User: The target is ribonuclease P protein component from Candidatus Amesbacteria, possibly just one domain of it.

Target sequence: MLPRPRRLSRKDFLAAKSHGKSTRTPHFSLLTCSNNLSFSRFSIITSTKLHKSAVVRNRLRRQIYDQLSTISHQPSADIIIIPHHSMLNLPRAEIGPLLNQALSKITPGIS

Starting antibody Fv, numbered sequentially along each chain: VH: QVQLQQSGDDLVKPGASVKLSCKASGYTFTSYLMDWIKQRPGQGLEWIGRIYPKTGSAYYNEIFKGKATLTVDISSSTAYIQLSSLSSEDSAVYFCARDFPGGIGLDYWGQGTSVTVSS VL: DIQMTQSPASLSASVGETVTITCRTSGDLVLEAAWYQQKQGKSPQLLVYNTKNLADGVPSRFSGSGSVTQYTLKISSLQPEDFGNYYCQHIYFDDLTFGGGTKVEIK

Predicted starting complex, target first:
């Protein structure tokens, strides 16, 4: 589970949401904004458009945060993750590698 | 070199079903999503749904649930759409299109298959 | 649901003119736009992906811009081969939506 300092606050989430640059993959989109920290912060946006059940949406959020906590090479950026419907059906073992691959392509702090 | 080759045009009767194919070549079929799009004569583009060949998982525009069924055959790198209970409103050109890698955009389109529903 | 309005529905312009096509969305979630050209009897062809990036082989007289709720395709110095239909497209979560289209006719 990703620790609280690595999660976006509501204030920082709203700022990143309005000024982020997007990157799309088959299973999720990333909204990325540079930060002045030495680490990444994350937020996950879900809605009833993704799935009607809050239980299902929250299970996916926990799975994503668990996988993010294991990724050590992260850019100096505030990142919003927007899951696509196809992410709901991914095997849990594929979530982490796909996130890591997408994060490694983000320009700020990608090196 | 990426190519999406669609099946030939069909003339069908009301109430029947039809299955259209889209054969992919020039890329790794299981690494990309495949979308299906409807265009009625003189009308705009209407998204039907999307399938992920690796898992066979499909996601539909709500208005096409019950009308369209998306499937794949990985061994032949072919995507399919089956249209059921055909009516005149299903007369259209149907396209397959590959999801654009690294962004938002459908980068390769099939040539389209015309389905005509007539008595 | 996200509403999407493409305007104008049609336009007429002379060769050499600059034309602009706009798509507006009701939502402010991260939305990139894609733009397509479709000539009579042909498949759509990708012009612009991720709002401002030209697809391979697309002339530099095409440009895309915009953010948040408004996205624009601009055709500078219109050429005879540019007439046809233009569509914007976005994705909200998994729902792909096309704009209603813009018919560009040469005056």
């Amino acid at each position: 589970m990703l620790p609280r300092p690595r999660r976006l606050s509501r204030k920082d989430f709203l700022a990143a949401k309005s000024h982020g640059k997007s990157t799309r993959t088959p299973h999720f989109s990333l909204l990325t904004c540079s930060n002045n920290l030495s680490f990444s912060r994350f937020s996950i946006i879900t809605s009833t458009k993704l799935h009607k059940s809050a239980v299902v949406r929250n299970r996916l959020r926990r799975q994503i945060y668990d996988q993010l906590s294991t990724i050590s090479h992260q850019p100096s950026a505030d990142i919003i993750i927007i899951p696509h419907h196809s992410m709901l059906n991914l095997p849990r073992a594929e979530i982490g590698p796909l996130l890591n691959q997408a994060l490694s392509k983000i320009t700020p702090g990608i090196s | 070199q990426v190519q999406l080759q669609q099946s030939g045009d069909d003339l069908v009767k009301p109430g029947a079903s039809v299955k259209l194919s889209c054969k992919a070549s020039g890329y790794t079929f299981t690494s990309y999503l495949m979308d299906w799009i409807k265009q009625r004569p003189g009308q705009g583009l209407e998204w039907i749904g999307r399938i992920y060949p690796k898992t066979g998982s499909a996601y539909y525009n709500e208005i096409f649930k019950g009308k369209a069924t998306l499937t794949v055959d990985i061994s032949s790198s072919t995507a399919y759409i089956q249209l059921s209970s055909l009516s005149s409103e299903d007369s259209a050109v149907y396209f397959c299109a590959r999801d654009f890698p690294g962004g938002i955009g459908l980068d390769y389109w099939g040539q389209g298959t015309s389905v005509t529903v007539s008595s | 649901d996200i509403q999407m309005t493409q305007s104008p529905a049609s336009l007429s312009a002379s060769v050499g003119e600059t034309v602009t096509i706009t798509c507006r969305t009701s939502g402010d979630l991260v939305l990139e736009a894609a733009w397509y050209q479709q000539k009579q009897g042909k498949s759509p062809q990708l012009l612009v992906y991720n709002t401002k990036n030209l697809a391979d082989g697309v002339p530099s007289r095409f440009s895309g811009s915009g953010s948040v709720t408004q996205y624009t395709l601009k055709i500078s110095s219109l050429q005879p081969e540019d007439f046809g239909n233009y569509y914007c497209q976005h994705i909200y979560f998994d729902d792909l939506t096309f704009g209603g289209g813009t018919k560009v006719e040469i005056k």

All structures and binding effects here are computed predictions, not laboratory measurements.

What does light-chain F93I+D94H do?

Reply: Computed binding goes down sharply. Light-chain F93 lies against target I45, T46, S47, K49 and I82, while light-chain D94 rests on target H84 and H85 and hydrogen-bonds to the H85 backbone. The variant has no reliable pose, and the loss could come from either mutation.

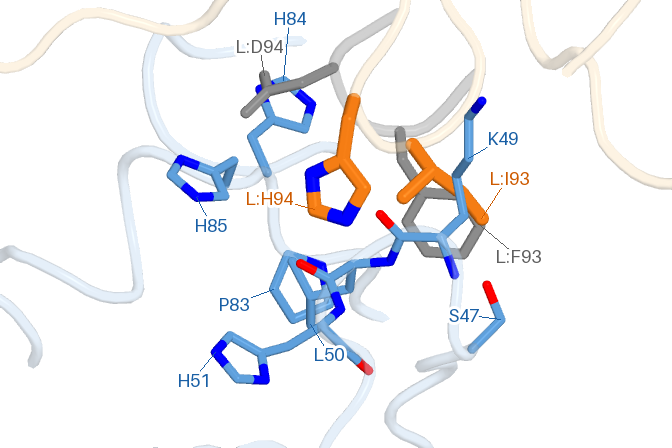
Light-chain F93I+D94H overlaid on the earlier pose near target K49, H84 and H85, with old side chains gray, new ones orange and target residues blue. These views use one predicted model apiece and draw its polar contacts as dashes; the text follows the consensus of the predictions, so the two can differ.

User: How about heavy-chain I104R+light-chain D28S?

Reply: The pair is expected to reduce affinity. Heavy-chain I104 only grazes target R24, as light-chain D28 does target K17. The new placement is uncertain, but adding a positive charge and removing a negative one near basic residues may be unfavorable.

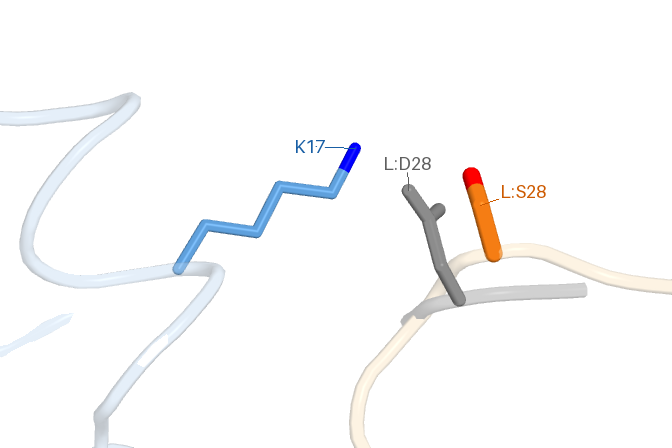
Light-chain D28S overlaid on the earlier pose beside target K17.

User: And light-chain D94Y alone?

Reply: This is expected to be a much weaker binder. No dependable pose emerges, though a bulky, neutral ring may be a poor substitute for the small acid beside target H84 and H85.

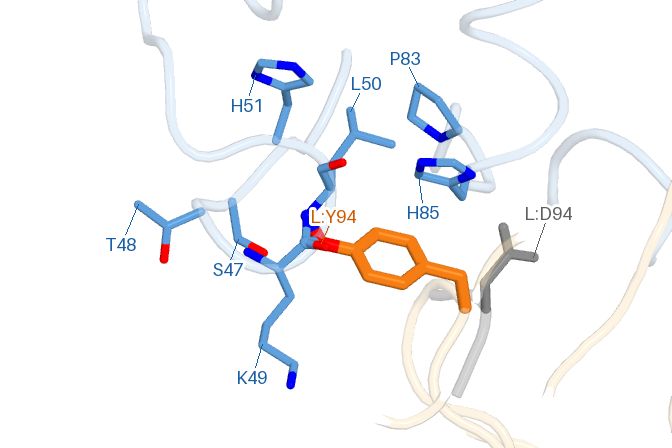
Light-chain D94Y with target K49, P83 and H85.

User: What happens with heavy-chain G102P+light-chain D28E?

Reply: It is far inferior by the score. The original residues only brush target R24 and K17, respectively, and the variant cannot be placed with confidence, so the contacts leave the drop unexplained.

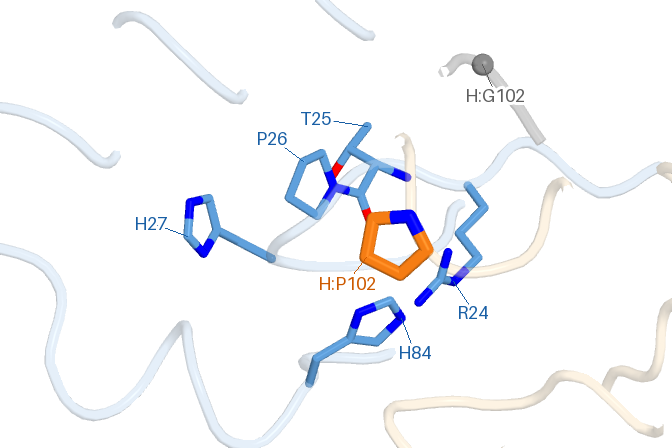
Heavy-chain G102P overlaid on the earlier pose near target R24, T25 and P26.

User: What about light-chain D94E?

Reply: Computed binding goes up, making this the current lead. Glutamate keeps the packing on target H84 and H85 and the hydrogen bond to the H85 backbone. Nearby, light-chain L31 gains contact with target S22, while light-chain F93 loses target T46. The longer side chain may let the loop settle better while preserving the charge.

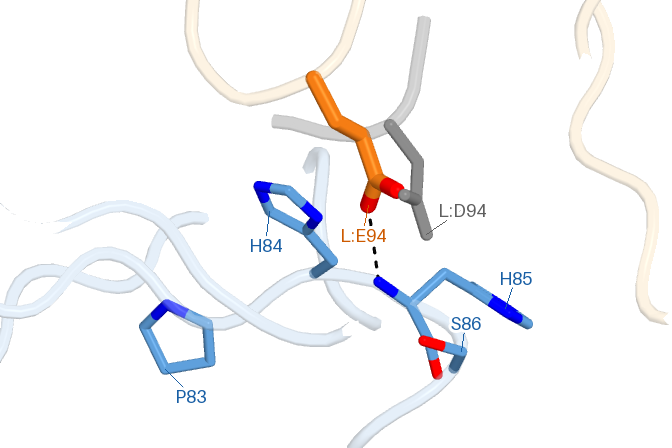
Light-chain D94E beside target H84 and H85.

User: How does heavy-chain I104S fare?

Reply: It is expected to reduce affinity greatly. In the current lead, this CDR-H3 isoleucine only skims target S22, and the variant lacks a trustworthy pose. So slight a contact does not account for the loss.

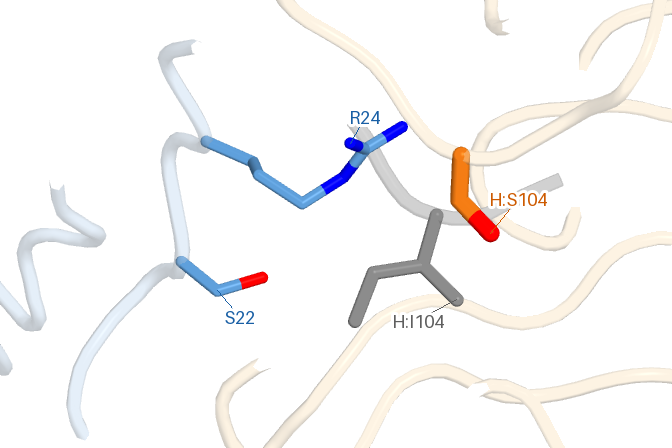
Heavy-chain I104S near target S22 and R24.

User: And light-chain I91F?

Reply: This is expected to be a stronger binder, and it becomes the current lead. Both side chains pack against target R24, but an aromatic face may suit arginine's flat, charged group better. Heavy-chain P101 also gains contact with target P26.

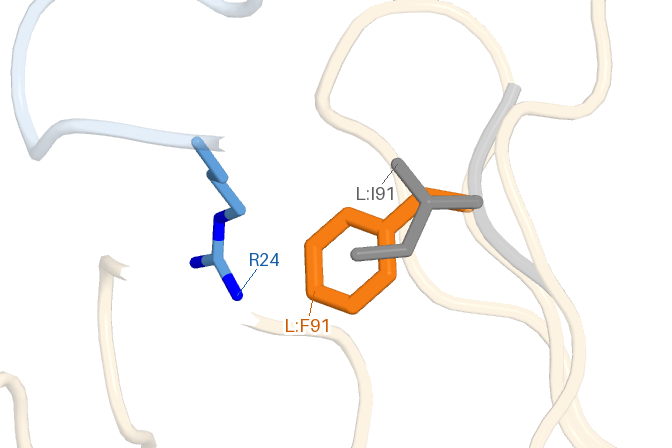
Light-chain I91F against target R24.

User: What does light-chain F91D do at the same position?

Reply: Computed binding falls steeply, with no convincing pose. Aspartate could in principle pair with target R24, but the series suggests that this position needs a broad nonpolar surface more than an opposite charge.

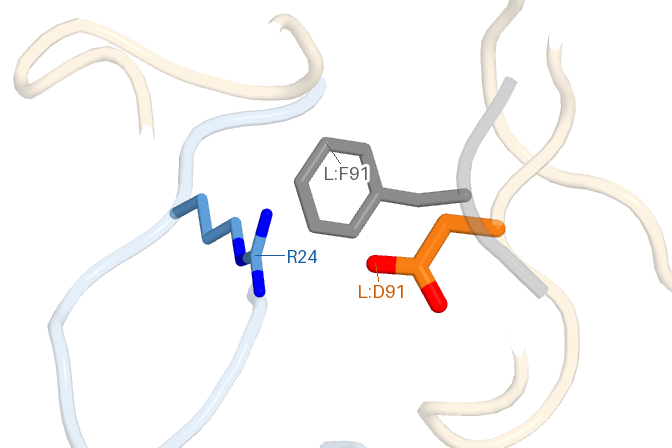
Light-chain F91D near target R24.

User: What about heavy-chain R50K+P101Y?

Reply: By the score, it is greatly inferior. Heavy-chain R50 sits near target R24, and lysine keeps that like charge. Heavy-chain P101 packs on target T25 and P26, with a backbone hydrogen bond to T25. Tyrosine might disturb that fit, but the pose is unresolved and neither mutation is isolated.

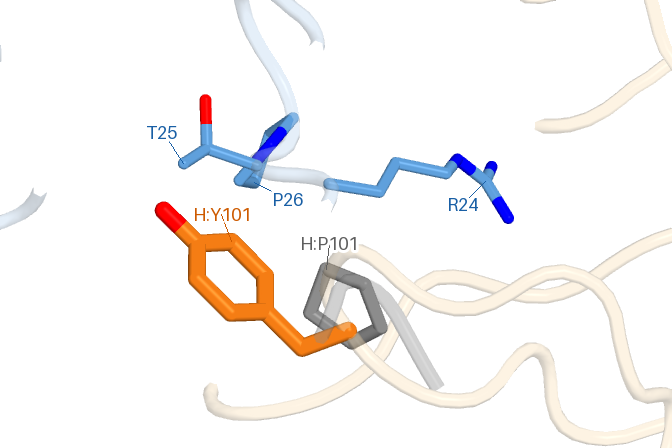
Heavy-chain P101Y overlaid on the earlier pose near target R24, T25 and P26.

User: How about heavy-chain Y52I+light-chain F93S?

Reply: Expect a weaker binder. Heavy-chain Y52 contacts target P26 and H27, whereas isoleucine retains only P26. Light-chain F93 covers target I45 and I82, whereas serine just brushes target S29, I82 and H84. Both mutations give up packing, so either or both could be responsible.

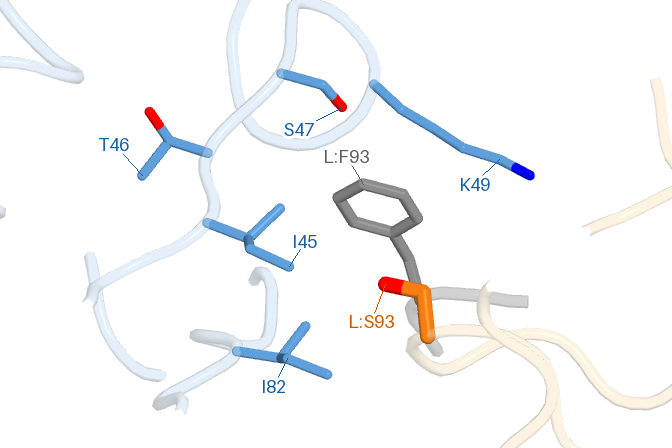
Light-chain F93S near target I45 and I82.

User: What comes of heavy-chain I104S+G105A?

Reply: The pair is expected to enhance affinity and is carried forward as the current lead. Heavy-chain position 104 grazes target R24 before and after, and position 105 has no lasting target contact. Heavy-chain P101 gains packing on R24, while heavy-chain G103 loses a backbone hydrogen bond to it.

Since I104S alone lowers computed binding, alanine may help by restraining the loop. However, that earlier step also lacks light-chain I91F, so G105A cannot take sole credit.

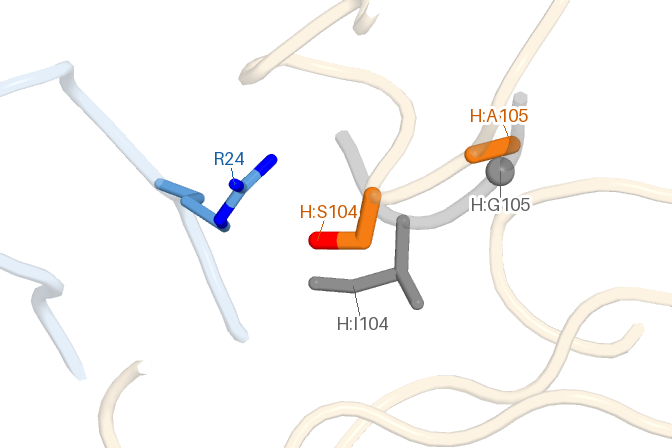
Heavy-chain I104S+G105A near target R24.

User: And light-chain E94F?

Reply: Computed binding goes down a long way. Glutamate packs on target H84 and H85 and now hydrogen-bonds to both the backbone and side chain of H85. Phenylalanine contacts target K49, L50 and H84 instead, abandoning H85. Together with D94Y, this suggests that a ring cannot replace the acid's polar interactions.

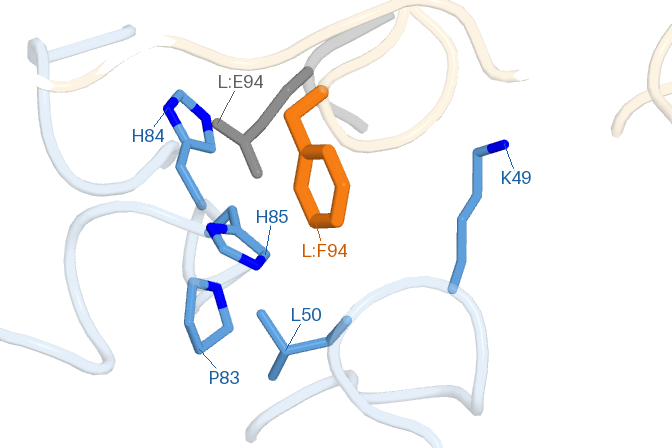
Light-chain E94F with target K49, L50, H84 and H85.

User: What does heavy-chain G102P+light-chain V30A do?

Reply: It is superior by the score and takes over as the current lead. Light-chain V30 rests on target K17 and S18. Alanine instead touches target G20 and forms a backbone-to-backbone hydrogen bond with K17, perhaps because its smaller size allows a closer approach. Heavy-chain position 102 still only grazes target R24, and light-chain Y92 loses contact with target K49.

The two contributions cannot be separated, but G102P, part of an unfavorable pair earlier, is tolerated in this setting.

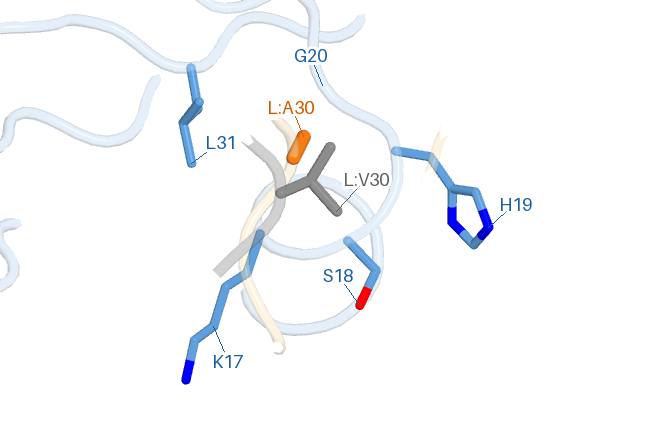
Light-chain V30A beside target K17, S18 and G20.

User: How about heavy-chain R50L+Y52L?

Reply: A large reduction in affinity is expected. The pair removes the like charge near target R24, but also the aromatic ring against target P26 and H27. With no credible pose, it is unclear whether the lost ring or some supporting role of heavy-chain R50 matters more.

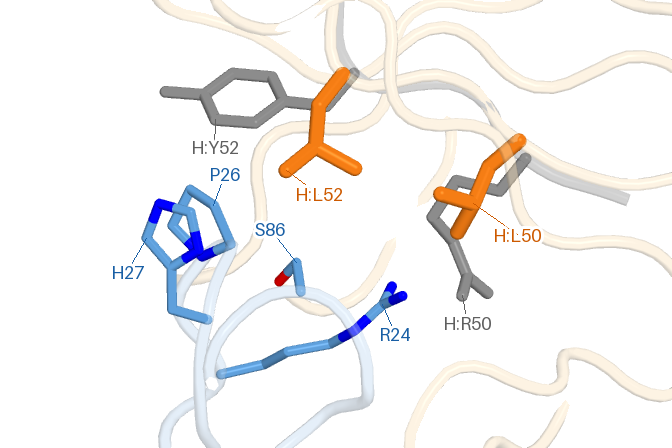
Heavy-chain R50L+Y52L near target R24, P26 and H27.

User: What happens with heavy-chain S57F?

Reply: Computed binding goes up, and this is now the current lead. Serine hardly reaches target S86, while phenylalanine packs on both H85 and S86. Neighboring heavy-chain Y52 gains packing on S86 and hydrogen bonds to S86 and the target P26 backbone. The ring probably fills unused space and steadies that tyrosine, outweighing a lost salt bridge between light-chain D28 and target K17.

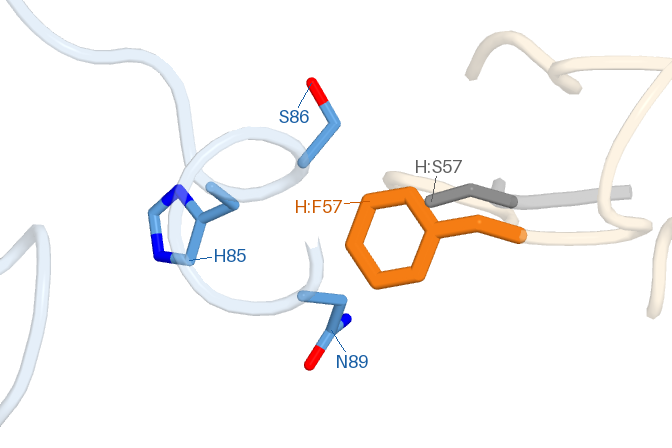
Heavy-chain S57F with target H85, S86 and N89.

User: And heavy-chain L33H+light-chain A30V?

Reply: This is expected to be a far weaker binder. Heavy-chain position 33 still touches target P26, but heavy-chain Y52 loses its packing on P26 and both hydrogen bonds. The restored light-chain valine contacts target G20 and K21, and its backbone bond shifts from target K17 to S22. Heavy-chain K54 gains a salt bridge with target E94. The interface appears to shift unfavorably, and either mutation could be the cause.

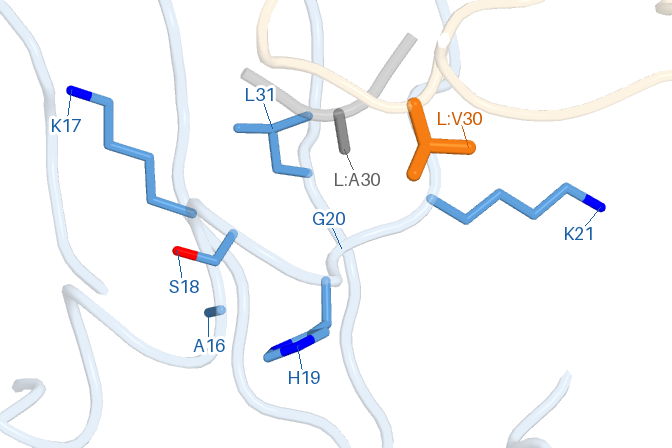
Light-chain A30V near target K17, G20 and K21.

User: Which design comes out best, and what does this target want?

Reply: The lead from the S57F step is best, and is far superior to the start by the score, with a confidently predicted interface. It carries heavy-chain S57F+G102P+I104S+G105A and light-chain V30A+I91F+D94E.

Final sequence: VH: QVQLQQSGDDLVKPGASVKLSCKASGYTFTSYLMDWIKQRPGQGLEWIGRIYPKTGFAYYNEIFKGKATLTVDISSSTAYIQLSSLSSEDSAVYFCARDFPPGSALDYWGQGTSVTVSS VL: DIQMTQSPASLSASVGETVTITCRTSGDLALEAAWYQQKQGKSPQLLVYNTKNLADGVPSRFSGSGSVTQYTLKISSLQPEDFGNYYCQHFYFEDLTFGGGTKVEIK

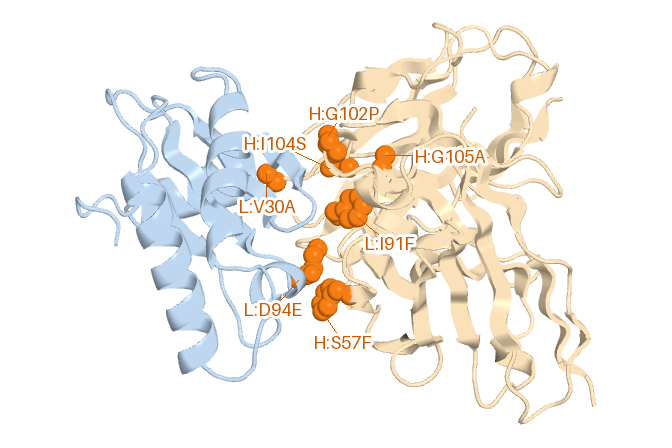
The final complex, with the target pale blue, the binder pale orange and side chains that differ from the start as orange spheres.

The predictions favor aromatic rings at light-chain 91, against target R24, and heavy-chain 57, against target H85 and S86, with glutamate at light-chain 94 to hydrogen-bond to H85. Single mutations support all three choices.

Paired mutations give less direct support for keeping light-chain F93 on target I45 and I82, heavy-chain L33, Y52 and P101 around target P26, and a small alanine at light-chain 30 near target K17 and G20. The final model also pairs acids with the target's basic residues: heavy-chain D99 with R24, light-chain E32 with K21 and light-chain D95 with K49.

The predictions argue against rings at light-chain 94, aspartate at light-chain 91 and stripping aromatic packing from the interface. They also caution against judging CDR-H3 mutations in isolation, since residues with little target contact appear to depend on the surrounding sequence.